User: A tryptophan sits among leucines, lysines and aspartates at a site on the target, a lipocalin-like domain-containing protein from Daejeonella. How do mutations change a nanobody's fit there?

Target sequence: MKSIIITLFISLTGTLSTFAQCEENAMLNTSKTNLADPSGEPIGVKDERTVLRFSKTAIMLNIDGVDRGELKIVSQSCNWTVPYKEGKSVIKAKLNDWDYTLTIEGKEGRVNLHVVKNESDDSILSMTVDKFEKMN

Starting nanobody: QVQLQESGGGLVQAGGSLRLSCAVSGIIFSEYDMYWYRQAPGKQRELVAIIFNNGSTNYADSAKGRFTISRDNTKNTVYLQMDNLKPEDTAVYYCNAKLFSSSYWGQGTQVTVSS

Predicted complex (target, then binder):
């Protein structure tokens, strides 16, 4: 009796958190963009303010106060045990002729964003997230 | 229509110098970070140098101290000055313009360094 309740609680908690966060409007801010080659070797760091505004179907991209477009979400998966703090999202999106994979991972008190533009792009963007939170 | 056109490649003796140029049209050039890559036969394409839109630069270890990237936003052109060339620098050199929202490639220019 008691063991079954504990098992069900763990499963339900994980599932509910994933669905709720994926459907919420949210904002993510970064202040440095680290660039790496496809093997993960660092190639540069750029100081720039990136703001991503998430909705159910799109991501609005702003860099240094300039709107850079709307990424249309093609698919996504979310698994957050603590909303906006611990878990992982993988988002496939499109802007113009480019495909993007955005990976947001919260672990050990930090949130990181990785972005790959097209599968054959020879650079990977990695950013420590300054803020990741629900928007009204 | 976005176009990137490299020039300045050719055959040069070891120890010599070349200056590559990449003329860009169809974008707001001053907003883009500019990259030089190279690819030798049978090898993976590798980064050589970056010049960011704010003017700061990064170099691969193989290029440090020998190559200089620069840009002229009034001419929509990025340059790669290559000094003290070695046979190992033989490759097709590509320029690339990147912004978070876009990435454009040139067709490349051949650099051949003879010993």
């Amino acid at each position: 009796m008691k063991s079954i309740i504990i098992t069900l609680f763990i499963s339900l908690t994980g599932t509910l958190s994933t669905f709720a966060q994926c459907e919420e409007n949210a904002m993510l801010n970064t202040s440095k963009t680290n660039l790496a080659d496809p093997s993960g070797e660092p190639i540069g760091v750029k100081d720039e303010r990136t703001v991503l505004r998430f909705s159910k179907t799109a991501i609005m991209l702003n860099i240094d106060g300039v709107d850079r477009g709307e990424l249309k979400i093609v698919s996504q998966s979310c698994n957050w045990t603590v909303p906006y703090k611990e878990g992982k999202s993988v988002i496939k999106a499109k802007l113009n002729d480019w495909d993007y994979t955005l990976t947001i991972e919260g672990k050990e008190g930090r949130v990181n964003l990785h972005v790959v533009k097209n599968e054959s792009d020879d650079s990977i963007l990695s950013m420590t997230v300054d803020k990741f939170e629900k928007m009204n | 229509q976005v176009q990137l056109q490299e020039s300045g490649g050719g055959l040069v003796q070891a120890g010599g110098s070349l200056r590559l140029s990449c003329a860009v049209s169809g974008i707001i050039f001053s907003e883009y970070d500019m990259y030089w890559y190279r690819q030798a036969p049978g090898k993976q394409r590798e980064l050589v140098a970056i010049i960011f839109n704010n003017g700061s630069t990064n170099y691969a270890d193989s290029a440090k101290g020998r190559f200089t990237i620069s840009r002229d936003n009034t001419k929509n052109t990025v340059y790669l000055q290559m000094d003290n060339l070695k046979p190992e620098d033989t490759a097709v050199y590509y320029c690339n313009a990147k912004l978070f929202s876009s990435s454009y490639w040139g067709q490349g220019t051949q650099v051949t360094v003879s010993s």

Model: Every structure and binding effect here is a computer prediction, not a measurement. Each step mutates the baseline, the best design so far. Numbering is sequential along each chain, with no antibody scheme. Mutated residues are the nanobody's, and the partners they touch are the target's.

User: What about Tyr35Trp with Lys98Gln? The CDR1 tyrosine rests on target Leu35, and the CDR3 lysine forms a salt bridge with Asp122.

Model: The pair underperforms badly in silico and yields no reliable pose. Added bulk or the lost charge could be responsible.

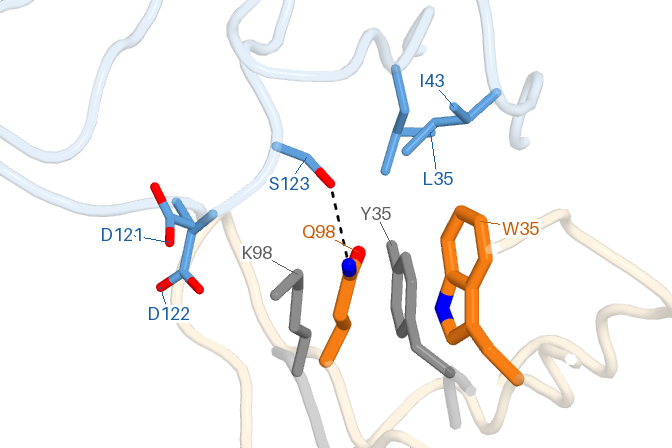
Tyr35Trp and Lys98Gln near target Leu35 and Asp122, with old side chains gray, new ones orange and target residues blue. Only one of the repeated predictions is pictured each time, with dashes for its possible hydrogen bonds; the discussion ignores those that don't recur across predictions.

User: And Ser102Asn with Ser103Arg, in CDR3? Ser102 touches target Trp98 and hydrogen-bonds through its backbone to Lys117; Ser103 only grazes both.

Model: The design roughly matches the baseline in silico and is not kept. Asn102 hydrogen-bonds to target Tyr100 and Lys117, and Arg103 to the Asp122 backbone. However, the pose shifts and the nanobody's Lys98 loses its salt bridge, so gains and losses may cancel.

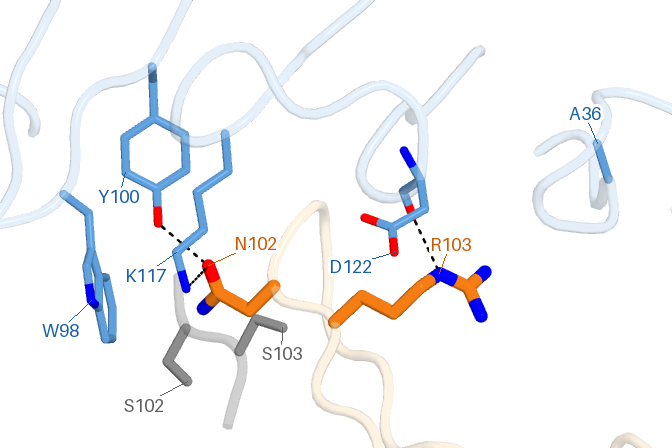
Ser102Asn and Ser103Arg near target Tyr100, Lys117 and Asp122.

User: Ser103Ala with Tyr104Phe? Tyr104 lies against target Trp98, which Ser103 brushes.

Model: This underperforms in silico, with no dependable pose. Each mutation removes a hydroxyl, so polarity may help here, though their effects cannot be separated.

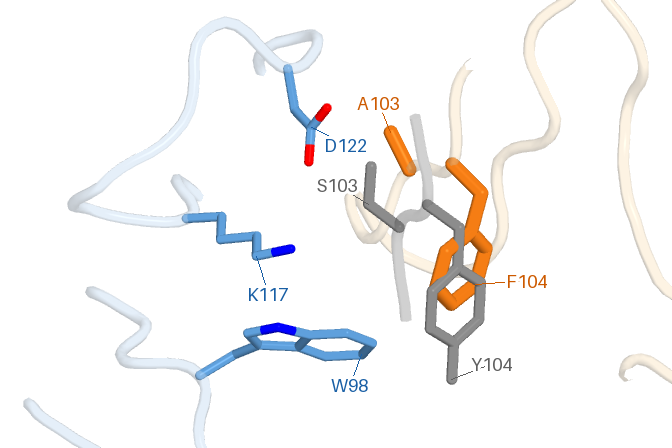
Ser103Ala and Tyr104Phe near target Trp98 and Asp122.

User: In CDR2, Phe52 lies across target Leu35, Val45 and Lys46. What does Phe52Tyr do?

Model: It underperforms by a wide margin in silico, and its placement is uncertain. The added hydroxyl may crowd this patch or be buried without a partner.

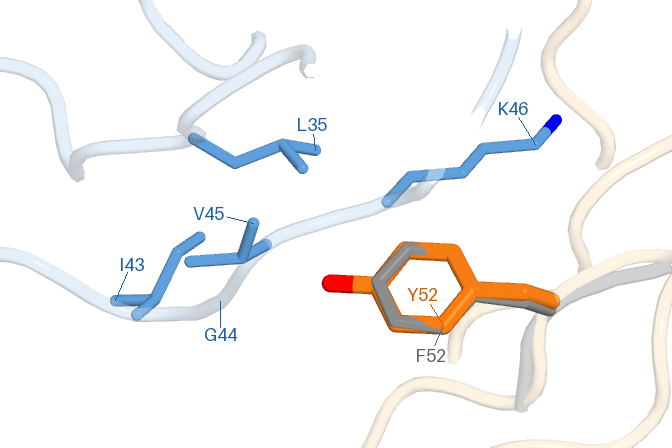
Phe52Tyr near target Leu35, Val45 and Lys46.

User: And Phe52Thr, against the same three residues?

Model: Threonine underperforms in silico too, though less severely, again without a trustworthy pose. It probably covers too little of the nonpolar surface.

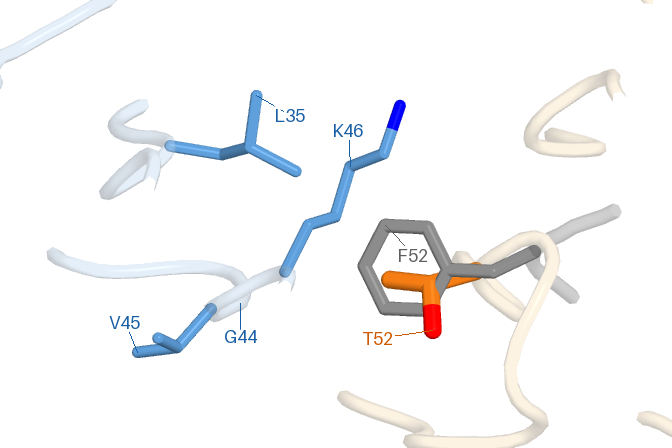
Phe52Thr near target Leu35, Val45 and Lys46.

User: CDR3's Phe100 contacts target Leu61, Ile63, Tyr100, Val115 and Leu125, with backbone hydrogen bonds to Tyr100 and Lys117. How does Phe100Gly fare?

Model: In silico it underperforms sharply, and no convincing pose emerges. Glycine offers this hydrophobic pocket no side chain and probably loosens the loop.

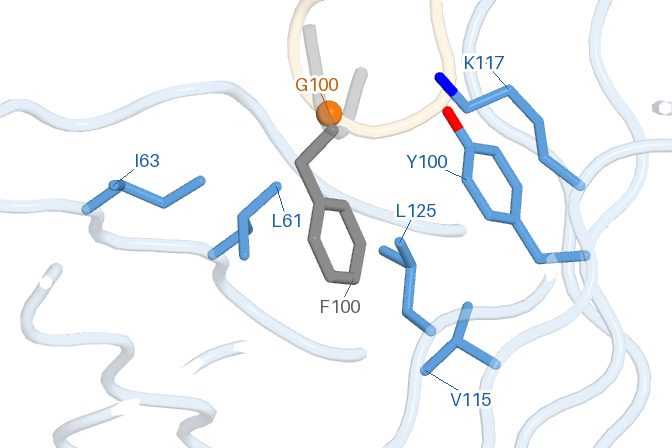
Phe100Gly laid onto the earlier pose, near target Leu61, Ile63 and Tyr100.

User: Phe100Leu, in that same pocket?

Model: Leucine underperforms in silico, less than glycine does, and cannot be placed reliably. Hydrophobicity alone is apparently not enough.

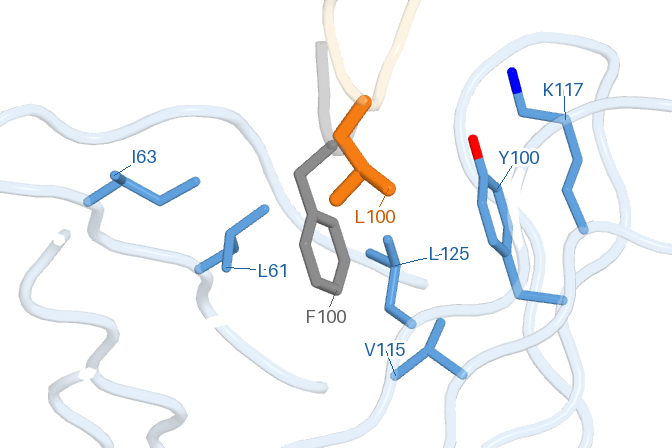
Phe100Leu near target Leu61, Ile63 and Tyr100.

User: What about Asn53Phe with Leu99Phe? CDR2's Asn53 hydrogen-bonds to target Lys46. CDR3's Leu99 leans on Arg68, its backbone bonding to Lys117.

Model: Together they underperform heavily in silico, leaving the pose unresolved. Phenylalanine cannot make the asparagine's side-chain hydrogen bond, and either ring might crowd the interface.

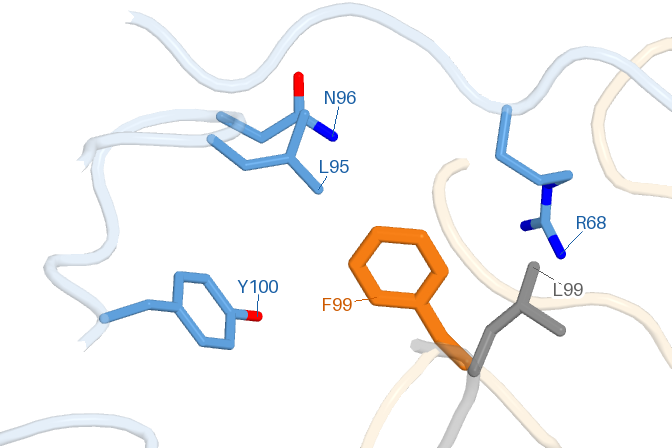
Leu99Phe near target Arg68 and Leu95.

User: And Ser102Phe, where the serine meets target Trp98 and Lys117?

Model: It greatly underperforms in silico, with no credible pose. Despite the neighboring tryptophan, a large nonpolar ring seems unsuited to this spot.

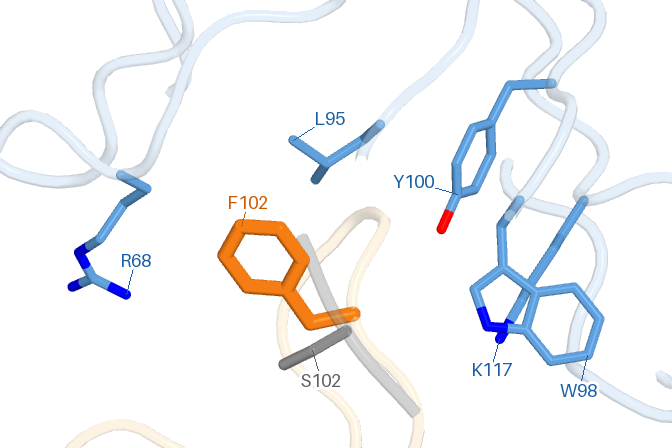
Ser102Phe near target Trp98 and Lys117.

User: What happens with Phe100Val, replacing the ring in the pocket around target Leu61 and Ile63?

Model: Valine outperforms in silico and enters the baseline. It touches Leu61 and keeps the backbone bond to target Tyr100, while the nanobody's Ser101 gains contact with Leu95. Valine itself makes fewer contacts, so these do not readily explain the gain. Branching next to the backbone, which glycine and leucine lack, may favor a suitable loop shape.

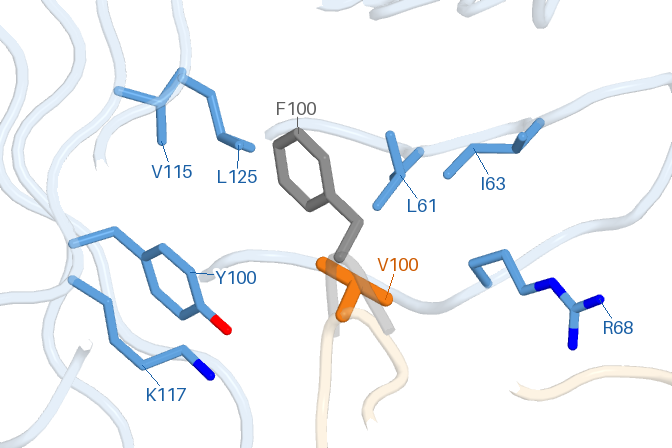
Phe100Val near target Leu61, Ile63 and Tyr100.

User: Asn58Trp? This CDR2 asparagine sits against target Gly44.

Model: The mutation underperforms the new baseline by far in silico. Trp58 lies on Ile43, while the nanobody's Phe52 leaves Val45, and its Asn53 and Asn54 lose hydrogen bonds to Lys46 and the Asp47 backbone. The big ring probably pries CDR2 away from this strand.

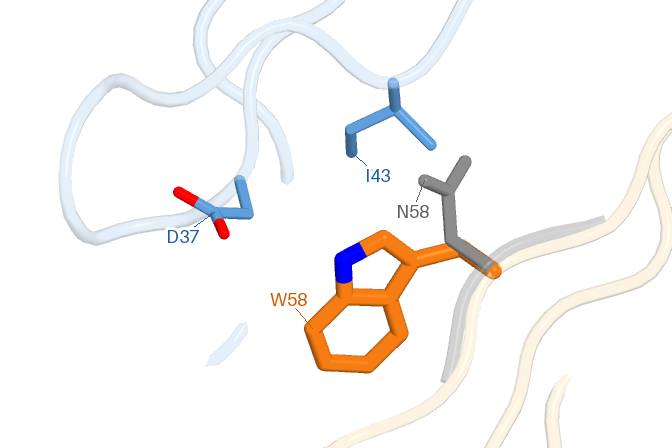
Asn58Trp near target Asp37 and Ile43, with the old binder laid onto the new pose.

User: Tyr35Lys with Val100Leu? Tyr35 now just skims target Leu35 and Ser123, while Val100 touches Leu61 and bonds to target Tyr100.

Model: In silico, this combination underperforms severely and has no reliable pose. Leucine already fared poorly at this position, but a charge near Leu35 could also contribute.

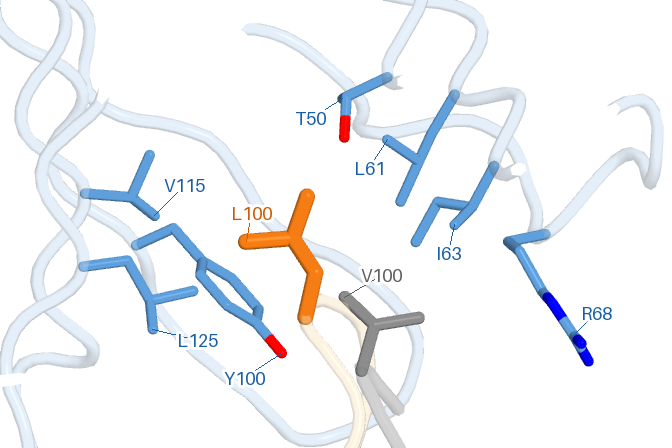
Val100Leu near target Leu61, Ile63 and Tyr100.

User: CDR3's Ser101 touches target Leu95 and makes a backbone hydrogen bond to Trp98. What about Ser101Tyr?

Model: It underperforms in silico. Tyrosine still touches Leu95, but the backbone bond disappears, perhaps because the ring displaces the loop.

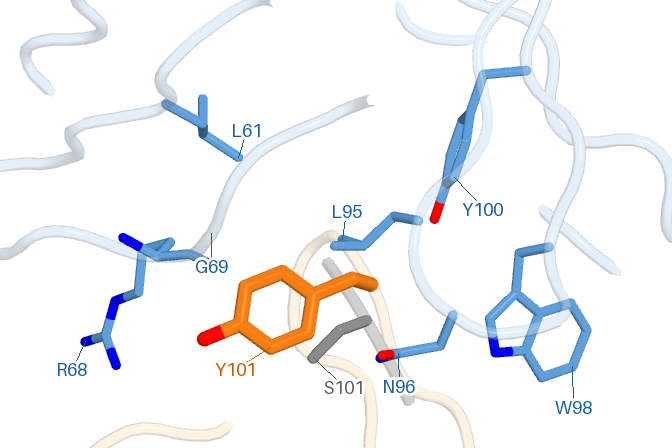
Ser101Tyr near target Leu95 and Trp98.

User: And Ser101Thr, at the same contacts with Leu95 and Trp98?

Model: Threonine also underperforms in silico. It contacts Arg68 and Leu95, but the bond to Trp98 goes, as do CDR2's hydrogen bonds to Lys46 and Asp47. Even an extra methyl group may be enough to alter the seating.

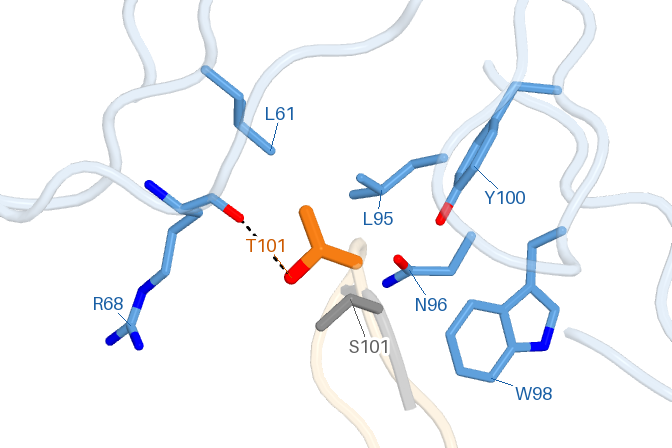
Ser101Thr near target Arg68, Leu95 and Trp98.

User: Glu31Asp with Ser103Asn? CDR1's Glu31 forms a salt bridge with target Arg68, and Ser103 hardly reaches Trp98.

Model: The pair outperforms in silico, and both join the baseline. Asp31 keeps the salt bridge and also nestles against Arg68. Asn103 lies on Trp98 and hydrogen-bonds to Asp122, while framework Arg45 gains a salt bridge to target Asp121. The shorter acid, the longer polar side chain or both could account for the gain.

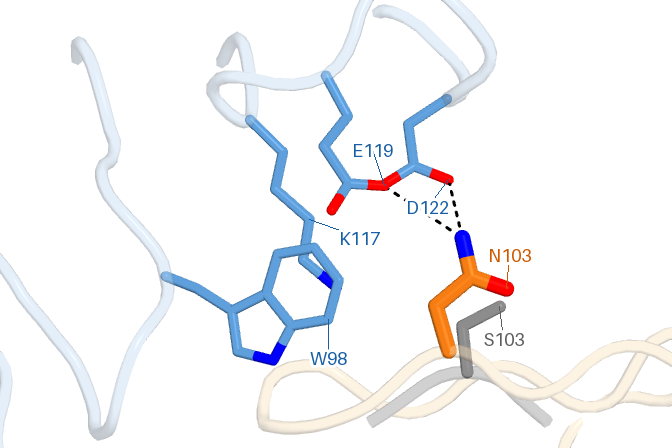
Ser103Asn near target Trp98 and Asp122.

User: What about Asp31Glu with Leu99Trp? Asp31 pairs with target Arg68, and Leu99 now has only glancing contact with Arg68 and Lys117.

Model: This design substantially underperforms in silico. Glu31 retains the salt bridge and Trp99 lies on Arg68, but the nanobody's Val100 loses its packing against target Tyr100. Both designs with an aromatic residue at 99 suffer, suggesting crowding, though neither isolates it.

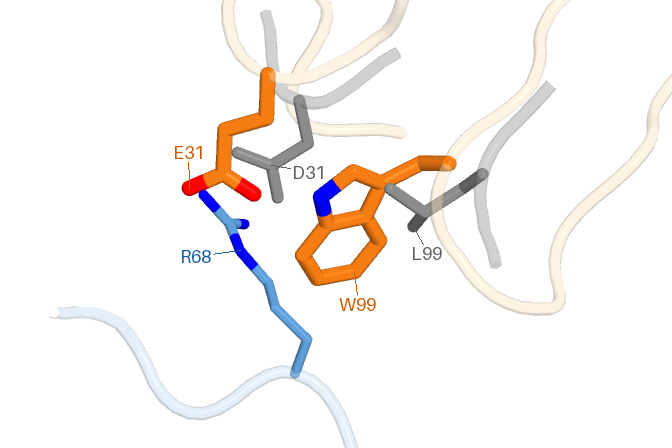
Asp31Glu and Leu99Trp near target Arg68.

User: And Ser102Asp? The serine now only brushes target Trp98 and Lys117.

Model: It outperforms in silico by a large margin and is kept. Asp102 makes no persistent target contact, but the nanobody's Ser101 gains a hydrogen bond to Asn96 and a backbone bond to Lys117. Meanwhile, salt bridges to Asp121 and Asp122 are lost, as is Val100's contact with Leu95, so contacts explain the result only partly. A negative charge near Lys117 may attract it or settle the loop, which would fit phenylalanine's poor showing and the lack of gain in the asparagine design.

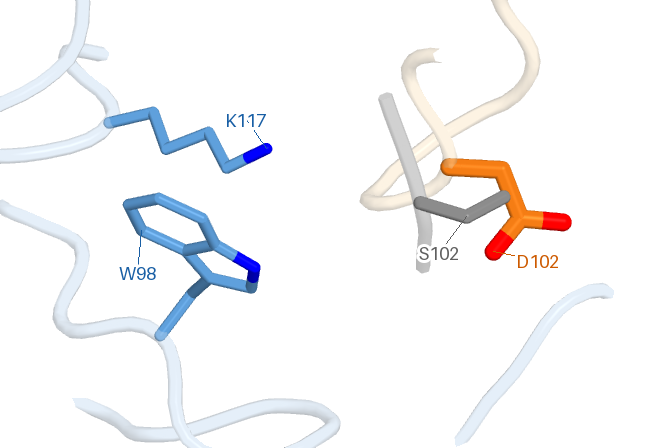
Ser102Asp near target Trp98 and Lys117.

User: Which design is best overall?

Model: The one carrying Glu31Asp, Phe100Val, Ser102Asp and Ser103Asn. It far outperforms the start in silico, and its interface is predicted with confidence.

Final nanobody: QVQLQESGGGLVQAGGSLRLSCAVSGIIFSDYDMYWYRQAPGKQRELVAIIFNNGSTNYADSAKGRFTISRDNTKNTVYLQMDNLKPEDTAVYYCNAKLVSDNYWGQGTQVTVSS

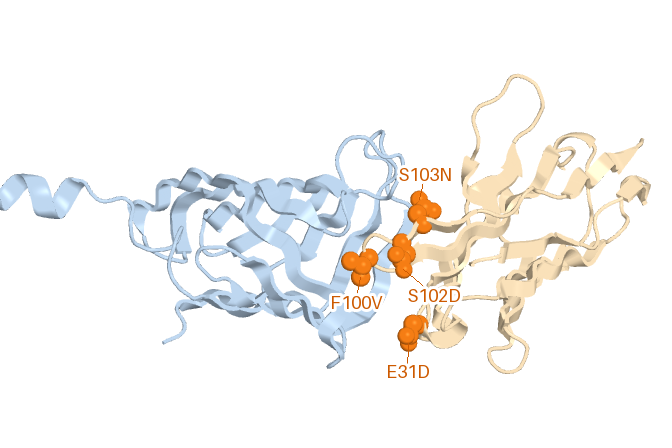
The final complex, with the target pale blue, the binder pale orange and side chains that differ from the start as orange spheres.

User: What does this target want from a binder?

Model: Along the target strand from Ile43 to Asp47, the predictions favor nonpolar cover bordered by polar partners. The nanobody's Leu47 and Ile50 cover Ile43, and its Phe52, preferred over tyrosine and threonine, spans Leu35, Val45 and Lys46. Its Asp33 and Asn53 engage Lys46, Asn54 bonds to the Asp47 backbone, and Asn58 rests on Gly44.

Elsewhere, they favor an acid at nanobody position 31 and leucine at 99 against target Arg68, and valine at 100 against Leu61. Serine suits 101, beside Leu95, Asn96 and Lys117, followed by aspartate at 102 and, less certainly, asparagine at 103 to reach Asp122.

They disfavor glycine or leucine at 100, enlarging Ser101, and aromatic rings at 58 or 102. Rings at 53 and 99 and replacements of Tyr35 are also suspect, but appear only alongside other mutations.